Q: An arginine on a helix of the target sits at the nanobody's binding site. What are the two proteins? The target sequence is: MSPSDVDPAQGVYGISVAADLVGMDPQSLRAYERRGLLDPARTGGGTRRYSSDDLARLQRIGHLLAAGLNLAGIARVLELETENARLRAALELTQAADVKPPPRPDRPRATD

The starting nanobody is: EVQLVESGGGLVQAGGSLRLFCAASGFTVSSYLTSWLRQAPGKRREWVALIDASGGKDYADSVKDRFTISRDNAKNTVSLQMNSLKPEDTAIYFCARAERPYPSLFGRQSYYWGQGTQVTVSS

Co-folded model of the target and the binder:
């Protein structure tokens, strides 16, 4: 699998690399996880692996910290952003304009 | 690669029930928003229900209180329990996965589609 094909939710980065990429120390990443702000994947051996989407979330957390929010406020903001995105998805899907087209209705999908 | 395969469709009498399944491969269902949509003959497709990565759910008004979306992380499936079915529910049902795992505050999302499963409700 080439890097350009990596699932953005797939854990790729170890904690030290992830921390370096977002400009944080590794203990902060563990603290955010303990508070439920982040849920990185783990290997079979229990080692954390961060995805590119985890890095974007960490950068968002850093931005909110710089804006003066504490971790409790950040948790609430991230929760509200998730709810907002869900409502926006429902609206977009109701409008149906940019959803990839389904198979044509008259074409069979059975294997035989 | 991302694949979604719907199943569970069939013929059912009005007032009956069906359970649809969306089997996912190439990704973990709990990391993404997944939606059910349907398209009746000669009509535009319409949104039915969705479940997001956090487990939050939402439904179209026409199916609220009759349909329930759920997720089985162990089987990597999303399902749609359809109760009190009406002839108006007759359609091809599709599951779709949002392109990105985390919500976008701006811009529109693209979706990956399954092939669909037929549900026919007779009076």
């Amino acid at each position: 699998m080439s890097p350009s094909d990596v699932d953005p939710a797939q854990g790729v980065y170890g904690i030290s690399v992830a921390a370096d990429l977002v400009g944080m120390d590794p203990q902060s990443l563990r603290a955010y996880e303990r508070r439920g702000l982040l849920d990185p994947a783990r290997t079979g051996g229990g080692t954390r692996r961060y995805s590119s989407d985890d890095l974007a979330r960490l950068q968002r957390i850093g931005h909110l910290l710089a804006a003066g929010l504490n971790l409790a406020g950040i948790a609430r903001v991230l929760e509200l952003e998730t709810e907002n995105a869900r409502l926006r998805a429902a609206l977009e899907l109701t409008q149906a304009a940019d959803v990839k087209p389904p198979p044509r209705p008259d074409r069979p999908r059975a294997t035989d | 690669e991302v694949q979604l395969v719907e199943s569970g469709g069939g013929l059912v009498q009005a007032g009956g029930s069906l359970r649809l399944f969306c089997a996912a491969s190439g990704f973990t269902v709990s990391s993404y928003l997944t939606s059910w949509l349907r398209q009746a003959p000669g009509k535009r497709r319409e949104w039915v229900a969705l479940i997001d990565a956090s487990g939050g759910k939402d439904y179209a008004d026409s199916v609220k209180d009759r349909f329930t979306i759920s997720r089985d992380n162990a089987k990597n499936t999303v399902s749609l329990q359809m109760n009190s079915l009406k002839p108006e529910d007759t359609a091809i049902y599709f599951c779709a996965r949002a392109e990105r795992p985390y919500p976008s505050l701006f811009g529109r999302q693209s979706y990956y589609w399954g092939q669909g499963t037929q549900v026919t409700v007779s009076s």

A: The target is HspR, a putative chaperone locus transcriptional regulator from Actinomycetes, and the binder is a single antibody domain. Numbered sequentially along each chain, with no antibody scheme, that arginine is Arg86, and it pairs with binder Asp52 in CDR2. CDR3 reaches target Asp53, Arg57 and the helical stretch from Glu81 to Leu93. All structures and outcomes here are computed, not measured.

Q: Each trial alters the template, the best binder so far. What does S31N/G56R do?

A: Binder Ser31 grazes target Ala9, and Gly56 grazes target Arg86. The pair scores below the template. No reliable pose emerges, so contacts cannot explain why.

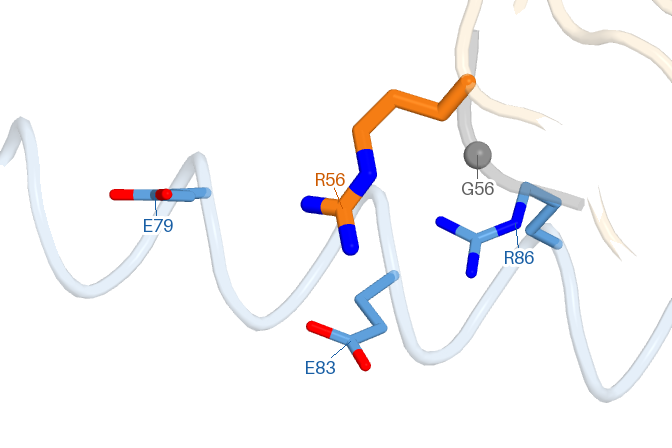
G56R near target Glu79, Glu83 and Arg86, with the old residue gray, the new one orange and the target's residues blue. Throughout, dashed lines are the polar contacts of just the one model drawn; a bond that most other predictions lack is treated as absent in the text.

Q: What about G56N/Q109Y?

A: Binder Gly56 lies by target Arg86, and the backbone of Gln109 hydrogen-bonds to target Glu92. This also scores below the template, with no dependable pose. Tyrosine could make the same backbone bond, so the cause is unclear.

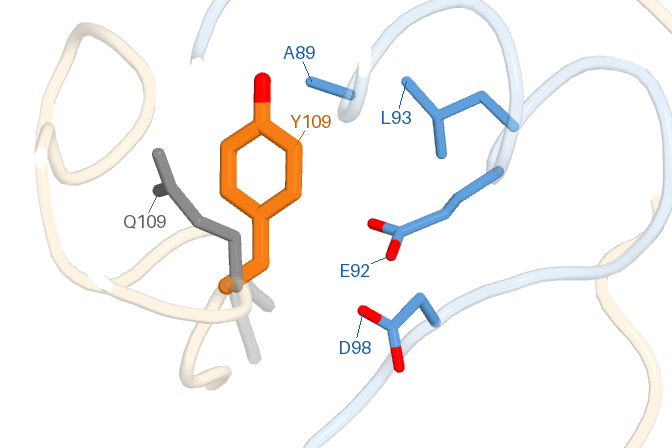
Q109Y with target Ala89, Glu92, Leu93 and Asp98.

Q: And Y102N/Y111L, in CDR3?

A: Binder Tyr102 rests against target Asp53 and Arg57, and Tyr111 against target Leu93. The variant scores below the template and cannot be placed confidently. Smaller side chains may cover less of the target than the rings do.

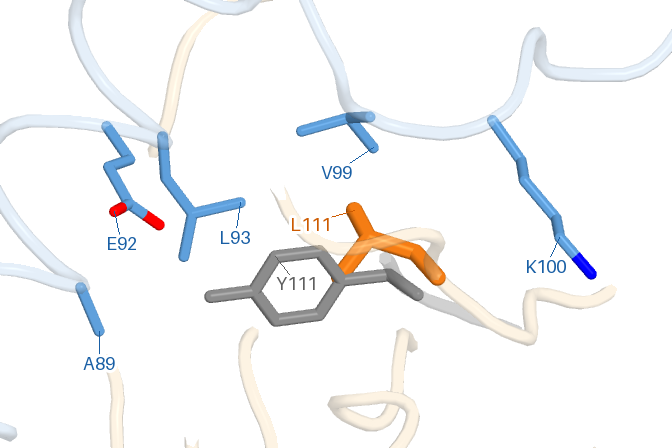
Y111L laid onto the template's pose, near target Ala89, Glu92 and Leu93.

Q: How does G56L/D58A fare?

A: These CDR2 residues lightly touch target Arg86 and Leu87, respectively. The trial scores below the template, and its pose is uncertain. Removing an acid near an arginine might contribute.

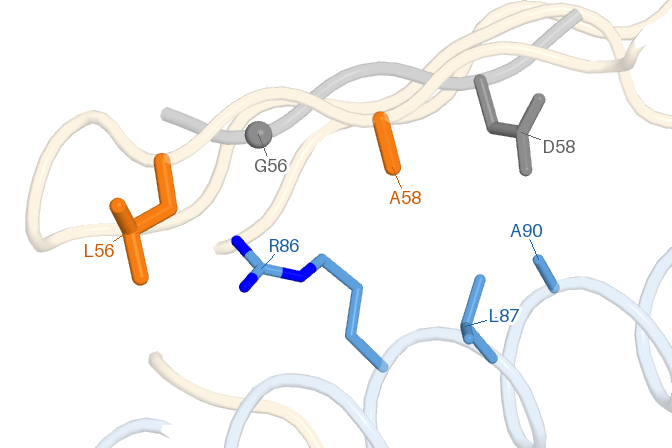
G56L/D58A with target Arg86, Leu87 and Ala90.

Q: What happens with R108Y/S110Y?

A: Binder Arg108 brushes target Glu92, while Ser110 has no steady partner. With two tyrosines, the design scores below the template. There is no trustworthy pose to suggest a reason.

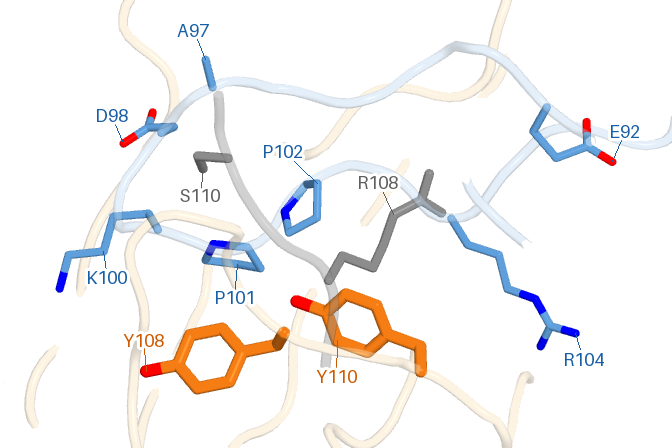
R108Y/S110Y with target Glu92, Asp98, Lys100 and Pro102.

Q: And S54G/D58E?

A: Binder Ser54 skims target Thr82 and Arg86, and Asp58 skims target Leu87. This scores above the template, and both replacements are kept. Gly54 has no steady contact, but Glu58 lies against target Arg86 and Leu87 and forms a salt bridge with the arginine. The pose shifts, adding contacts with the target's tail. Glutamate's extra reach plausibly helps, though neither replacement is tested alone.

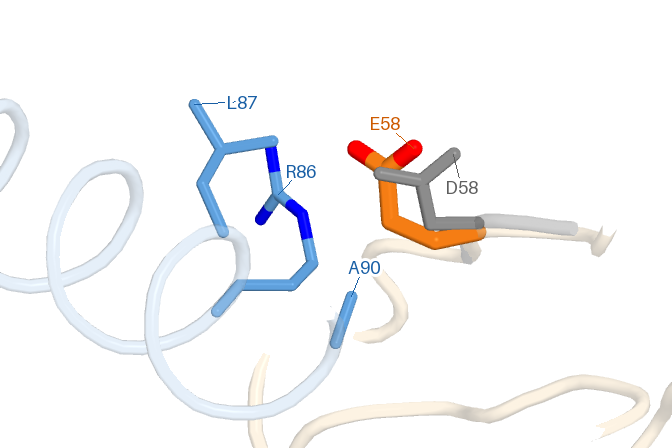
D58E with target Arg86, Leu87 and Ala90.

Q: What does K57Y/R100L do to that template?

A: Binder Lys57 just reaches target Arg86, and Arg100 has no consistent contact. The result scores below the template, without a credible pose. Losing two positive charges may matter against this acidic target.

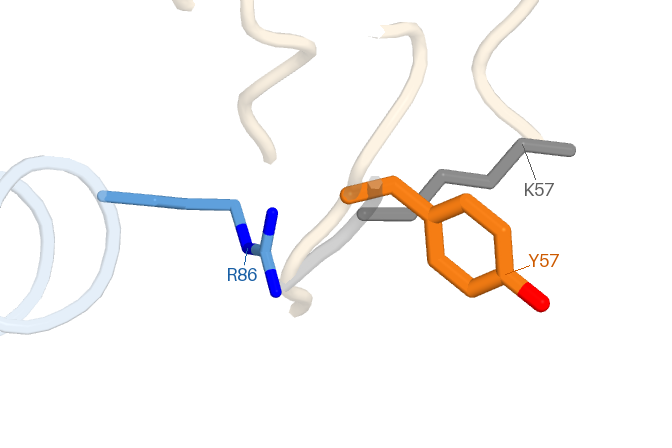
K57Y beside target Arg86.

Q: How about E58S/Q109R?

A: Binder Glu58 holds the salt bridge to target Arg86, and Gln109 has its backbone bond to target Glu92. The pair scores below the template. Its placement is unresolved, but serine cannot form that bridge, which is one likely cost.

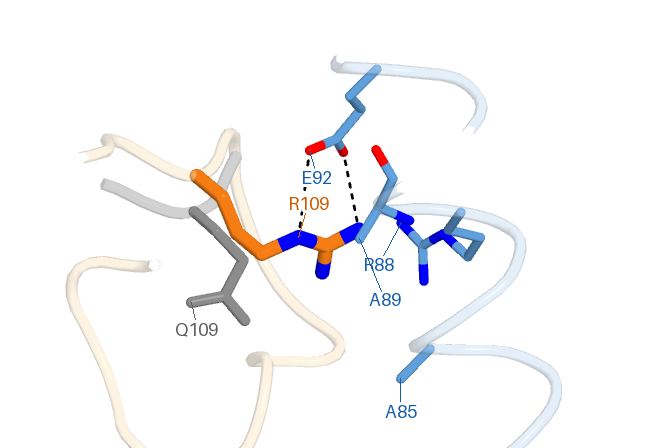
Q109R with target Ala85, Arg88, Ala89 and Glu92.

Q: And Y32F/R100Q?

A: Binder Tyr32 sits against target Asp7 and Ala9, hydrogen-bonding to the aspartate, while Arg100 still lacks a steady partner. This scores below the template and yields no reliable pose. Phenylalanine's missing hydroxyl or the lost charge could be responsible.

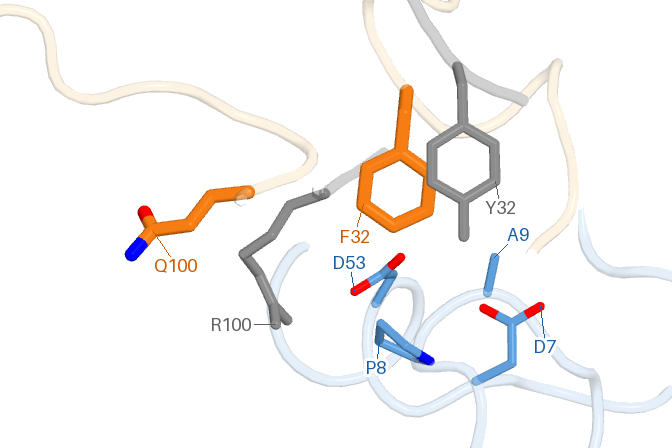
Y32F/R100Q with target Asp7, Pro8, Ala9 and Asp53.

Q: What comes of G56R/P101K?

A: Binder Gly56 grazes target Arg86, and Pro101 rests on target Pro8, Ala9 and Asp53. The design scores far above the template and takes its place. Lys101 forms a salt bridge with target Asp54, hydrogen-bonds to the backbone of target Asp39, and bonds through its own backbone to target Asp53. Arg56 pairs with target Glu79, although it lies against the like-charged Arg86.

The pose moves, and binder Tyr102 also bonds to target Asp39's backbone, while Tyr32 loses target Asp7. Charge pairing probably drives the gain. G56R was part of a lower-scoring pair earlier, which points toward the lysine, but that trial had a different partner and template.

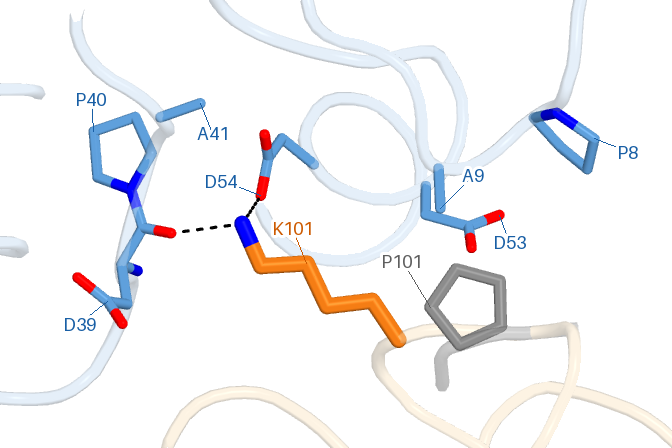
P101K with target Pro8, Ala9, Asp39, Asp53 and Asp54.

Q: What about L105I/Y111F?

A: Binder Leu105 lies against target Ala56, Arg57 and Arg60, and Tyr111 against target Leu93 and Val99. The variant scores below the template. In a shifted pose, Ile105 moves to target Glu81, Asn84 and Arg88, Phe111 keeps only Leu93, and binder Glu58 leaves target Leu87. Even conservative replacements seem able to reposition the loop at a cost elsewhere.

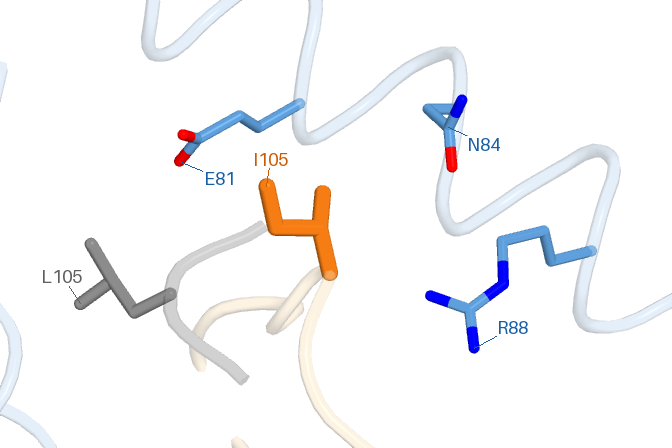
L105I with the old binder laid onto the new pose, near target Glu81, Asn84 and Arg88.

Q: And P103D/S110R?

A: Binder Pro103 has slight contact with target Ala85, as Ser110 does with target Lys100. This trial scores far below the template. Asp103 meets target Thr82 and Ala85, Arg110 finds no steady partner, and binder Ser104 loses target Glu81. Giving up proline's rigidity and placing an acid near that glutamate may both hurt, though Arg110 could contribute.

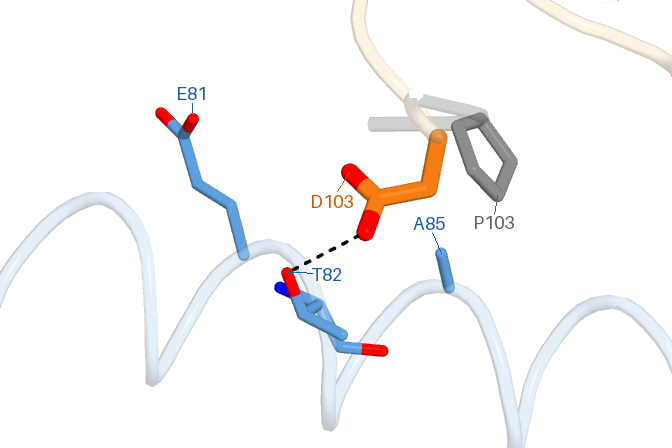
P103D with target Glu81, Thr82 and Ala85.

Q: How does G26K/L105N fare?

A: Binder Gly26 has no steady contact, and Leu105 sits on target Ala56, Arg57 and Arg60. The pair scores above the template, so both carry forward. Lys26 only brushes target Asp7, and Asn105 only brushes target Glu81. As the pose shifts, binder Phe27 and Tyr32 engage target Asp7 and Leu33 meets target Arg86, while some other contacts go. The benefit may therefore be indirect, through how the loops settle.

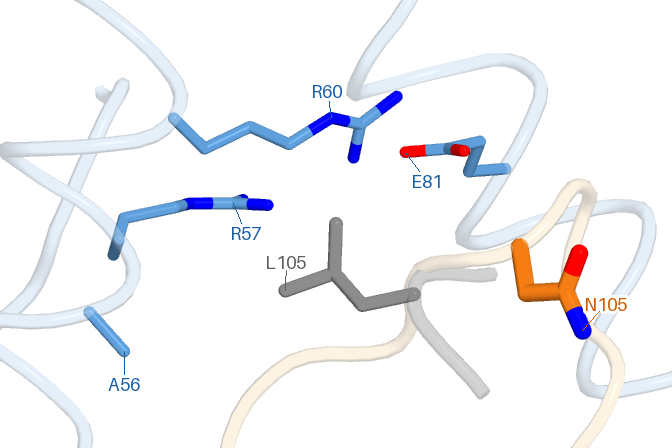
L105N with target Ala56, Arg57, Arg60 and Glu81.

Q: What does D52Y/R100Y do?

A: Binder Asp52 forms a salt bridge with target Arg86, and Arg100 now forms one with target Asp53. The design scores far below the template, with no dependable pose. Tyrosine can supply neither charge, which is the likely reason, though the two losses cannot be separated.

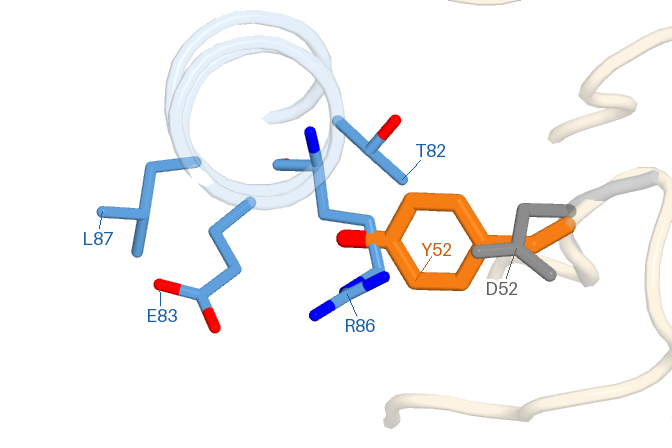
D52Y laid onto the template's pose, near target Thr82, Glu83, Arg86 and Leu87.

Q: And F106S/Y112Q?

A: Binder Phe106 makes backbone hydrogen bonds with target Glu81, Asn84 and Arg88, while Tyr112 has no stable contact. This scores below the template. Ser106 merely skims Asn84 and Arg88, and binder Phe27 loses target Asp7. The ring at 106 may help position the backbone for bonding.

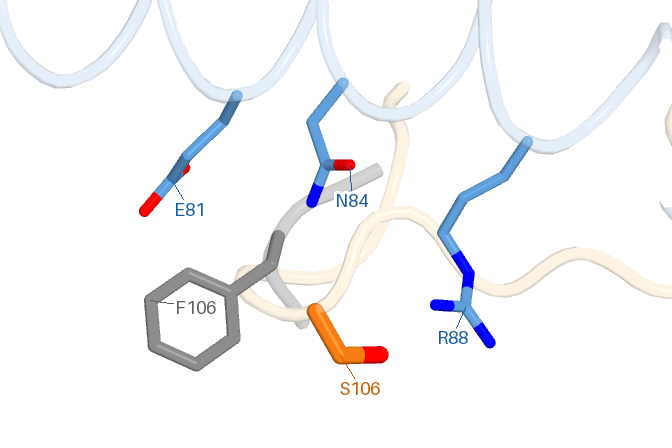
F106S with target Glu81, Asn84 and Arg88.

Q: What about K101H/R108D?

A: Binder Lys101 bonds to target Asp39, Asp53 and Asp54, and Arg108 lightly touches target Arg88 and Glu92. The variant scores far below the template. His101 still hydrogen-bonds to Asp39 and Asp53, but the Asp54 salt bridge is gone. Asp108 gains one with target Arg88, apparently without compensating. Histidine, shorter and mostly neutral, probably suits this acidic patch less well.

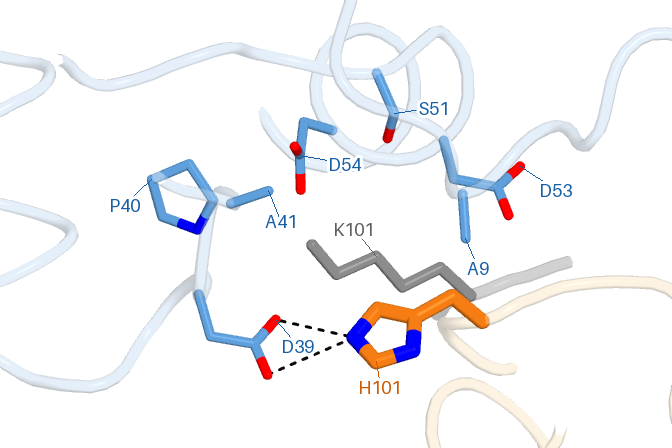
K101H with target Ala9, Asp39, Asp53 and Asp54.

Q: Which design is best overall?

A: The one carrying G26K/S54G/G56R/D58E/P101K/L105N. It scores far above the start, and its predicted interface is moderately confident. Its sequence is: EVQLVESGGGLVQAGGSLRLFCAASKFTVSSYLTSWLRQAPGKRREWVALIDAGGRKEYADSVKDRFTISRDNAKNTVSLQMNSLKPEDTAIYFCARAERKYPSNFGRQSYYWGQGTQVTVSS

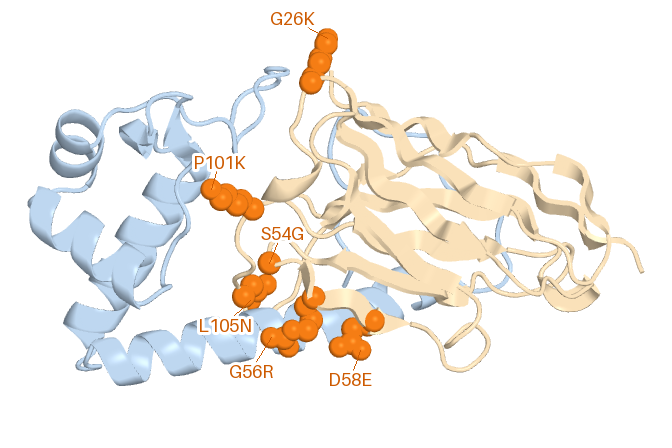
The whole final complex, with the target pale blue, the binder pale orange and side chains that differ from the start as orange spheres.

Q: What does this target want from a binder?

A: The predictions favor matching charges in two places. Around target Arg86, they favor acids in CDR2: Asp52 and probably Glu58, although the latter's salt bridge is absent from the final pose. At target Asp53 and Asp54, they favor long, positive side chains in CDR3, Arg100 and Lys101, with Tyr102 packing and hydrogen-bonding alongside.

Along the target helix, they favor keeping binder Pro103 and Phe106, the backbone bond from Gln109 to target Glu92, and Tyr111 over target Ala89 and Leu93, where framework Leu37 adds nonpolar contact. Binder Phe27 and Tyr32 supply rings against target Asp7.

Because every replacement comes paired, these preferences are inferences. The predictions weigh most heavily against pairs that remove the charges at binder positions 52, 100 or 101, or put an acid in place of Pro103.